The target is a DinB family protein from Marivirga, or possibly one domain of it. Its binding site is largely helical, with loops and a short stretch of strand bringing together aromatic, polar and charged side chains. The binder is a 65-residue minibinder. All structures and binding outcomes here are computed, and none is measured.

Target sequence: MKHALFYDRYVNSVTLPINDALKNQLVEIESFLSQLDDEILKFSYADGKWSLKEVLLHCLDVERIMMVRALMISRGESTNLPGFDENAYVEKLESGDITLAQIKSDFKYLRQSNISLLAMTPAEILDKIGEMDNKEVSVASLWFIIVGHWNHHLMIINERYMNQK

Starting binder: MKRDILEATKEERAEWLAVLESKGDDMSAKQFRALFDEFLEKFGLTPTPGKKWTHQRFYNLLAEN

Backbone model:
């Protein structure tokens, strides 16, 4: 697998075969989201930190973007795919009217779509290498990043958001 | 004359990588920009004009050997 150093933590956190990892995490995240209400979504544990809602919407953005990159490289895209400024995306996010129910629904359909796309992807395509933000990346790494990025943020949520006032 | 940010030493980068990691991946844009500017000031560095430094790009700079 090939990816920039920024993504090592995400990729290295995924210890299952990627298809099983995606499916198991669907169940895990749905169970976690079922424990929330709209009030806790507004919570931020310190000045300058995202609200829980912003963290969740950020995770949805990243999963969607990484899926699009995986698709494009799988289809032979040879150009340098653009990076994105995650902090700027959250800053421009108008999350006030977005509900927990909408987040649950978007995650379910997004993850099911990704499970379906991966199931339709031949194993040899996972070894294809493209470029994003001027760094090489394999298709396999993008799928692992989806799961690992969620793992990372779920750990932060558990430690900082769920165990606080 | 300030050094370019790409000239930061391995020791300077390692120090700030630890600081960056301690803040977590849930910083507001304002907090990230403040942390980035603090790195530049502490070590007497300047960025190339017009280059945008995202969290991902900054992390890669600090972590790269």
């Amino acid at each position: 697998m090939k990816h920039a150093l920024f993504y090592d933590r995400y990729v290295n956190s995924v210890t299952l075969p990627i298809n099983d990892a995606l499916k198991n995490q669907l169940v895990e995240i749905e169970s976690f989201l079922s424990q929330l209400d709209d009030e806790i979504l507004k919570f931020s544990y310190a000045d300058g930190k995202w609200s829980l809602k912003e963290v969740l919407l950020h995770c949805l953005d990243v999963e969607r973007i990484m899926m699009v990159r995986a698709l494009m490289i799988s289809r032979g895209e040879s150009t340098n795919l653009p990076g994105f400024d995650e902090n700027a995306y959250v800053e421009k996010l108008e999350s006030g009217d977005i509900t927990l129910a909408q987040i649950k629904s978007d995650f379910k359909y997004l993850r099911q779509s990704n499970i379906s796309l991966l199931a339709m992807t031949p194993a040899e395509i996972l070894d294809k290498i493209g470029e994003m933000d001027n760094k090489e990346v394999s298709v396999a790494s993008l799928w692992f990043i989806i799961v690992g990025h969620w793992n990372h943020h779920l750990m932060i949520i558990n430690e900082r958001y769920m165990n606080q006032k | 004359m300030k050094r370019d940010i790409l000239e930061a030493t391995k020791e300077e980068r390692a120090e700030w990588l630890a600081v960056l990691e301690s803040k977590g991946d849930d910083m507001s844009a304002k907090q990230f920009r403040a942390l980035f500017d603090e790195f530049l000031e502490k070590f007497g560095l300047t960025p190339t004009p017009g280059k945008k430094w995202t969290h991902q790009r900054f992390y890669n700079l600090l972590a790269e050997n």

The binder's first loop lies against target Tyr45, Gly48, Lys49 and Trp50. Its second helix meets target Asn87 and Glu91, and its third helix meets Leu5, Phe6, Glu86 and Asp133. Mutations are always in the binder, and each variant is compared with the baseline, the best design so far.

## Variant 1

Q: Are tyrosine in place of Met27, isoleucine in place of Ser28 and histidine in place of Thr54 together neutral for binding?

A: No, they are predicted to be very detrimental, and no reliable complex emerges. In the baseline, the Met27 backbone hydrogen-bonds to target Trp50 and Asn87, Ser28 bonds to target Gly48, and Thr54 rests on target Asp85. Isoleucine cannot replace serine's hydroxyl bond, and larger side chains may crowd these loops, but no mutation can be singled out.

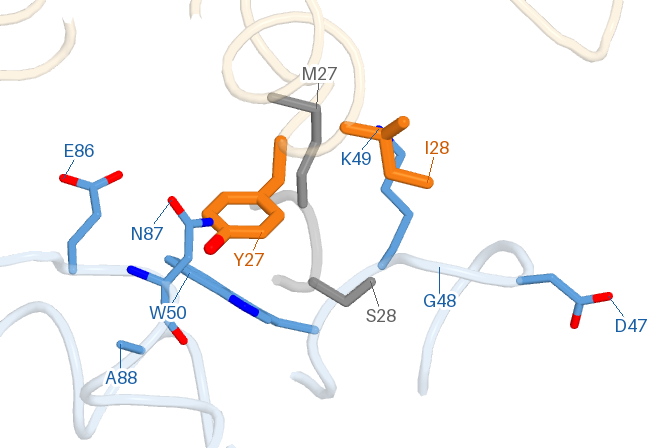
Tyrosine at 27 and isoleucine at 28, laid onto the baseline pose near target Gly48, Trp50 and Asn87, with old side chains gray, new ones orange and target residues blue. Dashes in these pictures mark polar contacts in a single prediction; a bond that most other predictions lack is treated as absent in the text.

## Variant 2

Q: Which way does affinity shift with lysine in place of both Arg13 and Pro49, and glutamine in place of Arg57?

A: Downward; affinity is predicted to drop. Binder positions 13 and 49 have no lasting target contact before or after. Arg57 forms a salt bridge with target Asp133, which glutamine reduces to a hydrogen bond, and binder His55 stops packing on target Phe6. The lost charge pair is a plausible cause, though the other mutations could act indirectly.

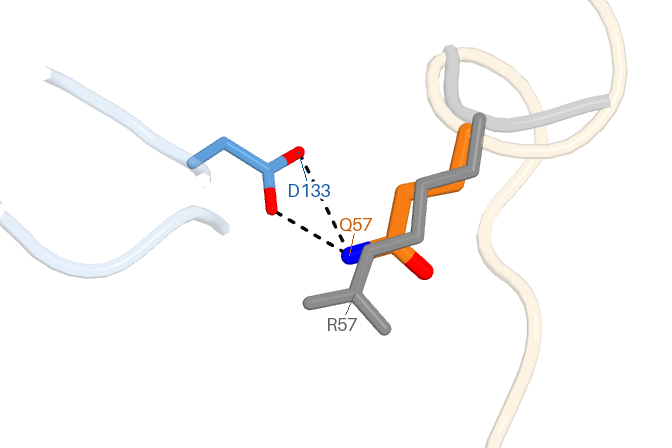
Glutamine in place of Arg57, beside target Asp133.

## Variant 3

Q: Are glycine in place of Asp26, glutamate in place of Ser28 and methionine in place of Lys52 likely to make the binder stickier?

A: No, it is predicted to be far less sticky, with no dependable docking. Asp26 normally hydrogen-bonds to target Tyr45 and Tyr161 and pairs with Lys49, all through a side chain that glycine lacks. Ser28's hydroxyl also goes, as does the salt bridge from Lys52 to target Asp85. Any of these losses could contribute.

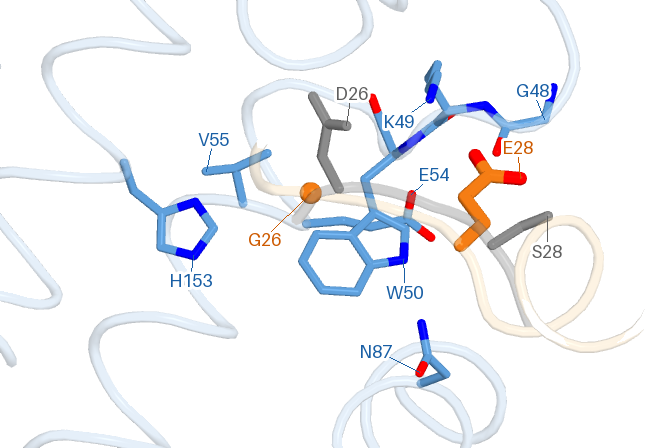
Glycine at 26 and glutamate at 28, laid onto the baseline pose near target Gly48, Lys49 and Trp50.

## Variant 4

Q: Could you say whether leucine in place of Phe32 is favourable for binding?

A: It is predicted to be about neutral, so the baseline stays. Phe32 only grazes target Asn87, whereas leucine packs against it, but binder His55 loses its hydrogen bond to target Glu86. The gain and loss may cancel, and an aromatic ring seems unnecessary here.

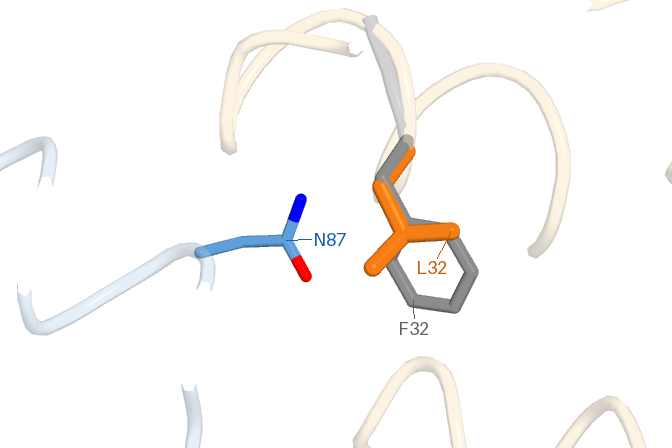
Leucine in place of Phe32, beside target Asn87.

## Variant 5

Q: Are isoleucine in place of both Ala29 and Phe32, and phenylalanine in place of Tyr59, a neutral change?

A: No, the predicted harm is large, and the binder finds no convincing position. In the baseline, Ala29 packs on target Asn87 and Glu91, Phe32 brushes Asn87, and Tyr59 lies on target Leu5 and Phe6. Isoleucine branches close to the backbone, which may suit the second helix poorly, but the loss of Tyr59's hydroxyl could also matter.

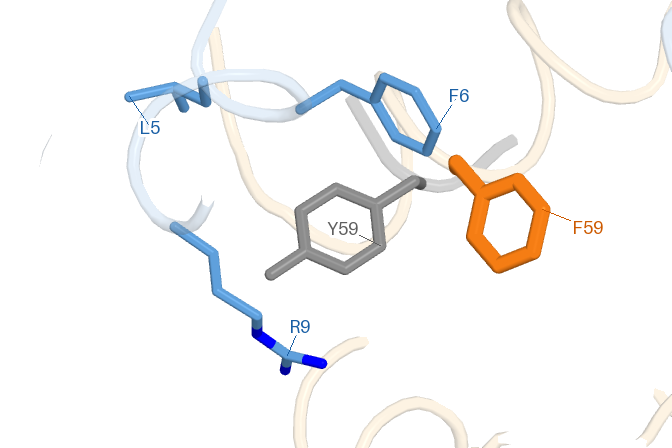
Phenylalanine in place of Tyr59, laid onto the baseline pose near target Leu5, Phe6 and Arg9.

## Variant 6

Q: Predict how affinity moves with valine in place of Gln31, proline in place of Phe32 and glycine in place of Ala63.

A: Sharply downward in the prediction, which yields no trustworthy complex. Valine cannot make Gln31's hydrogen bond to target Lys49, and glycine removes the methyl group that rests on target Leu5. Proline and glycine also tend to destabilize helices, so the trouble may lie in the binder's fold.

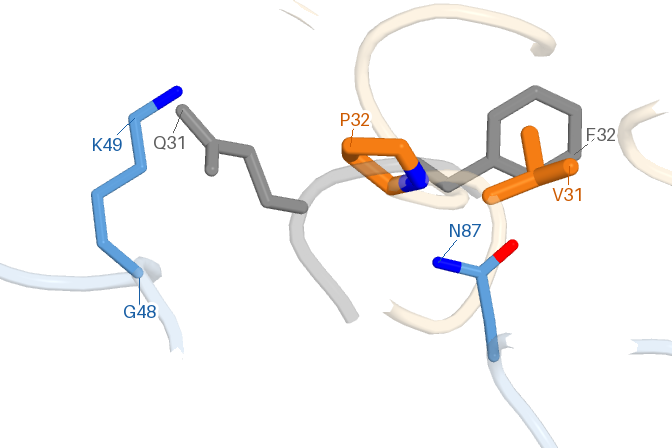
Valine at 31 and proline at 32, laid onto the baseline pose near target Gly48, Lys49 and Asn87.

## Variant 7

Q: Is tyrosine in place of Arg57 likely to make the binder stickier?

A: No, it is predicted to be much less sticky; this mutation alone leaves the binding mode uncertain. Arginine packs on target Asp133 and offers it a flexible, positively charged partner. Tyrosine is rigid and uncharged. Together with the glutamine variant, this suggests that the salt bridge matters and that a ring is a particularly poor substitute.

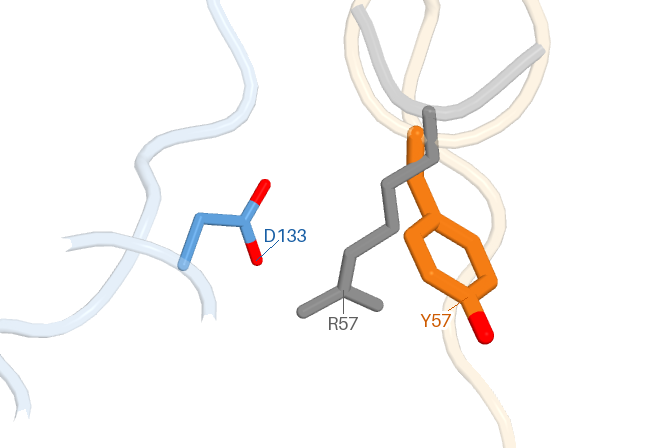
Tyrosine in place of Arg57, with target Asp133.

## Variant 8

Q: Would asparagine in place of Ser28, tyrosine in place of Ala29 and alanine in place of Glu64 favour binding?

A: No, the set is predicted to be strongly unfavourable, with no settled docking. Ser28 fits against target Gly48, and Ala29 against Asn87 and Glu91; both side chains grow. Alanine at 64 cannot keep glutamate's salt bridge with target Lys135. The result does not tell us which mutation is responsible.

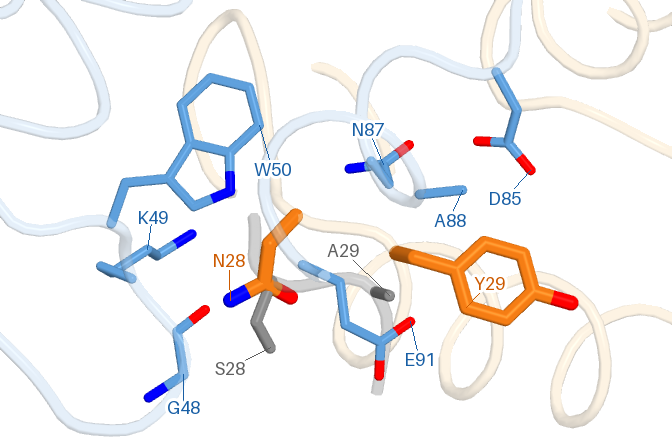
Asparagine at 28 and tyrosine at 29, laid onto the baseline pose near target Gly48, Asn87 and Glu91.

## Variant 9

Q: Is binding indifferent to arginine in place of Lys23, glutamate in place of Ala29 and methionine in place of His55?

A: No, binding is predicted to suffer badly, and no credible arrangement appears. Lys23 bonds to target Lys49 through its backbone, which arginine could also do. More suspect are the acid at 29, which may repel target Glu91, and the removal of His55, which packs on target Phe6 and hydrogen-bonds to Glu86.

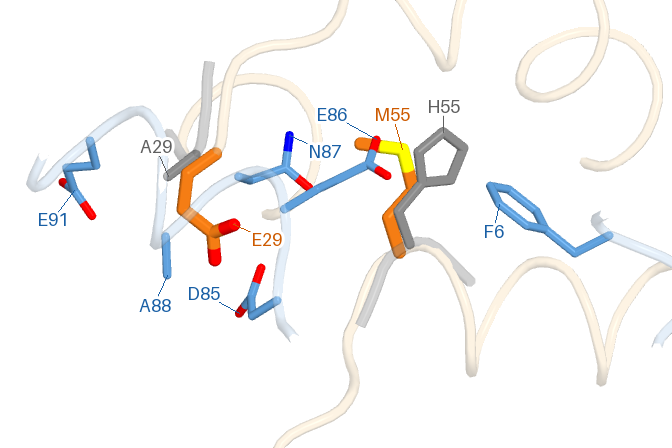
Methionine at 55 and glutamate at 29, laid onto the baseline pose near target Phe6, Glu86 and Glu91.

## Variant 10

Q: In which direction do serine in place of Ala29, tyrosine in place of Gln31 and proline in place of Gln56 move affinity?

A: Steeply downward, by prediction, and the complex is no longer well defined. Gln56 packs on target Phe6 and hydrogen-bonds to Glu86 and the Phe84 backbone. Proline cannot make those bonds and may distort the third helix. The changes at 29 and 31, facing target Asn87 and Lys49 respectively, may share the blame.

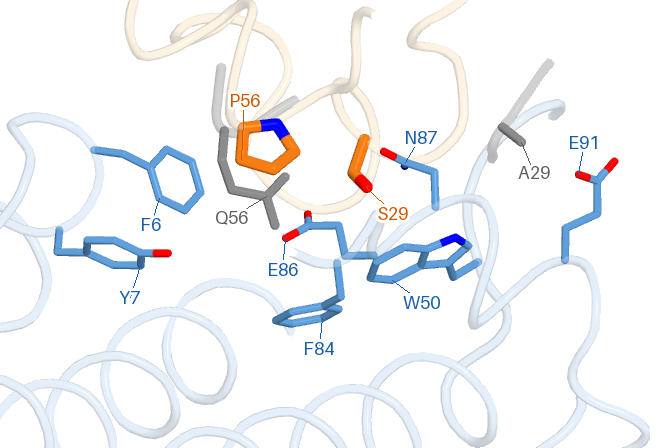
Proline at 56 and serine at 29, laid onto the baseline pose near target Phe6, Phe84, Glu86 and Asn87.

## Variant 11

Q: Is glutamate in place of Gln56 likely to make the binder stickier?

A: Yes, it is predicted to be stickier, and this becomes the baseline. The residue gives up its hydrogen bonds to target Phe84 and Glu86, keeps its packing on Phe6, and now both packs on and hydrogen-bonds to Tyr7. A carboxylate is a good acceptor for a tyrosine hydroxyl, which may outweigh the like charge of target Asp133 nearby.

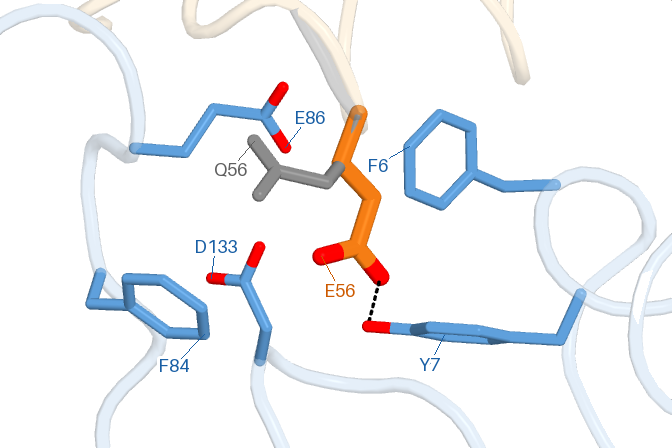
Glutamate in place of Gln56, among target Phe6, Tyr7, Phe84, Glu86 and Asp133.

## Variant 12

Q: Could you say whether threonine in place of Gln31, with tyrosine in place of both Arg57 and Asn60, favours binding?

A: It is predicted to be very unfavourable, with no reliable placement of the binder. In this baseline, Gln31 packs on target Gly48, Arg57 pairs with Asp133, and Asn60 hydrogen-bonds to the Phe6 backbone. Tyrosine at 57 was damaging by itself and may be sufficient here, so we learn little about the other two mutations.

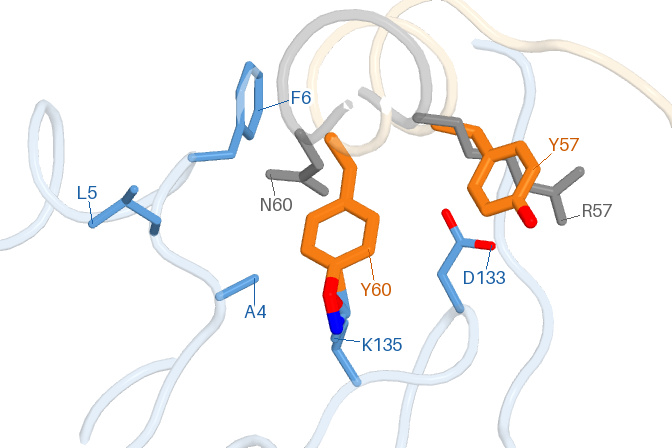
Tyrosines in place of Asn60 and Arg57, with target Leu5, Phe6, Asp133 and Lys135.

## Variant 13

Q: Is serine in place of Ala63 a neutral change?

A: No, it is predicted to be detrimental. Alanine packs on target Leu5, while serine makes only glancing contact. A hydroxyl probably suits this greasy neighbour less well than a plain methyl group, and serine is also a weaker helix former.

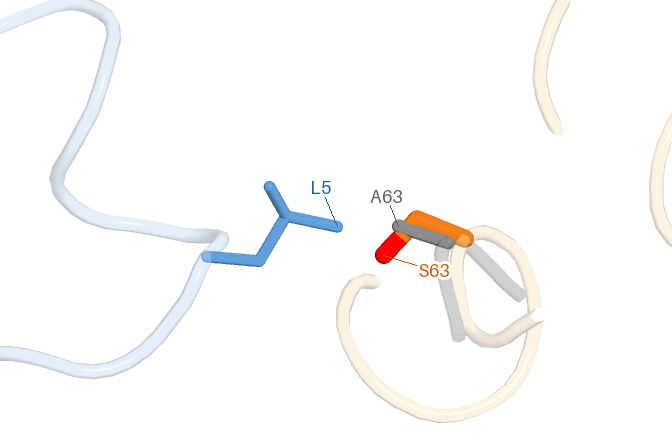
Serine in place of Ala63, beside target Leu5.

## Variant 14

Q: Predict the shift in affinity with glutamine in place of Asp25, leucine in place of Ser28 and phenylalanine in place of Ala63.

A: Far downward; the prediction offers no convincing complex. In this baseline, Asp25 forms a salt bridge with target Arg9 and hydrogen-bonds to His152. Glutamine removes that charge, leucine removes the hydroxyl that bonds to target Gly48, and phenylalanine may crowd target Leu5. Their effects cannot be separated.

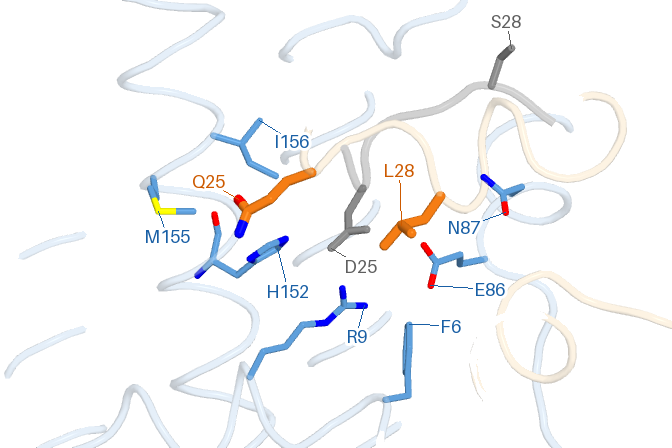
Glutamine at 25 and leucine at 28, laid onto the baseline pose with target Arg9, Asn87 and His152.

## Variant 15

Q: Are tyrosine in place of Ala29, leucine in place of Gln31 and serine in place of Ala34 likely to make the binder stickier?

A: Yes, it is predicted to be stickier, and all three are carried forward. Tyr29 keeps alanine's packing on target Asn87 and Glu91 and adds Ala88. Leu31 extends the contact with target Gly48 to Lys49, whose long hydrocarbon stem can suit a nonpolar partner. Position 34 has no stable contact either way. Broader packing may explain the gain, though no mutation is isolated. Tyr29 also appeared in variant 8, so that loss probably involved its companion mutations or the earlier baseline.

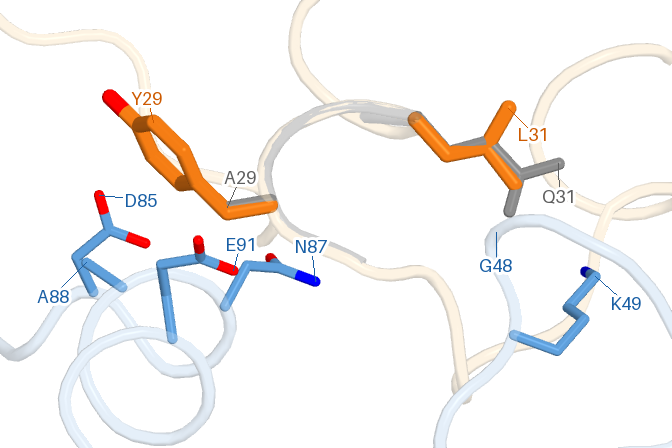
Tyrosine at 29 and leucine at 31, against target Gly48, Lys49, Asn87, Ala88 and Glu91.

## Variant 16

Q: Would glycine in place of Trp16, glutamine in place of Glu21 and valine in place of Leu35 favour binding?

A: Yes, they are predicted to be favourable, and all three join the baseline. Positions 16 and 21 lie in the first helix and 35 in the second. None touches the target consistently before or after, so the contacts do not explain the gain.

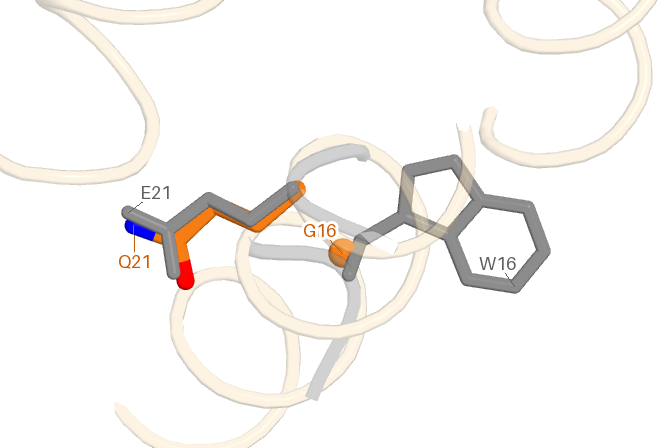
Glycine in place of Trp16 and glutamine in place of Glu21, with no target residue close enough to draw.

## The resulting design

Variant 16 is the best overall, predicted to bind far better than the start and with a confidently modelled interface. It carries Gly16, Gln21, Tyr29, Leu31, Ser34, Val35 and Glu56.

Final binder: MKRDILEATKEERAEGLAVLQSKGDDMSYKLFRSVFDEFLEKFGLTPTPGKKWTHERFYNLLAEN

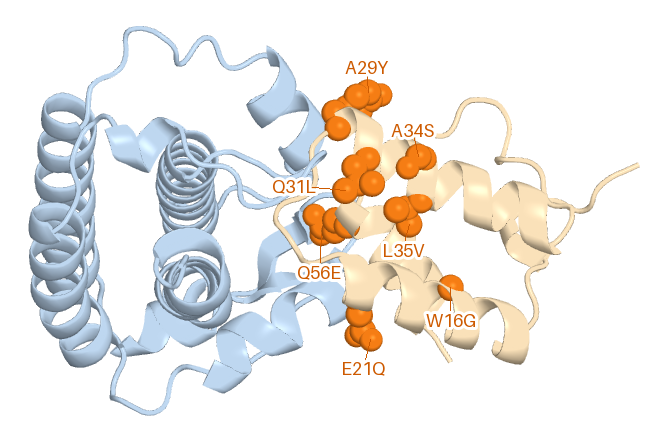
The whole final complex, with the target pale blue, the binder pale orange and side chains that differ from the start as orange spheres.

## What this target wants

In the binder's first loop, the predictions favour keeping Asp25 for target Arg9 and His152, Asp26 for Tyr45, Lys49 and Tyr161, and a small serine at 28 for Gly48, with backbone bonds to Trp50. Every variant altering this loop fares badly, although each carries several mutations. In the second helix, they favour tyrosine at 29 over target Asn87, Ala88 and Glu91, together with leucine at 31 against Gly48 and Lys49. Position 32 accepts phenylalanine or leucine.

The third helix gives the clearest evidence, from single mutations: the predictions favour glutamate at 56 for target Tyr7, arginine at 57 for Asp133, and small, nonpolar alanine at 63 for Leu5. Binder His55, Tyr59 and Asn60 complete the contacts around target Phe6. The predictions argue against tyrosine at 57 and serine at 63 and, less directly, against proline in the contacting helices, an acid facing target Glu91, and bulkier side chains at 28.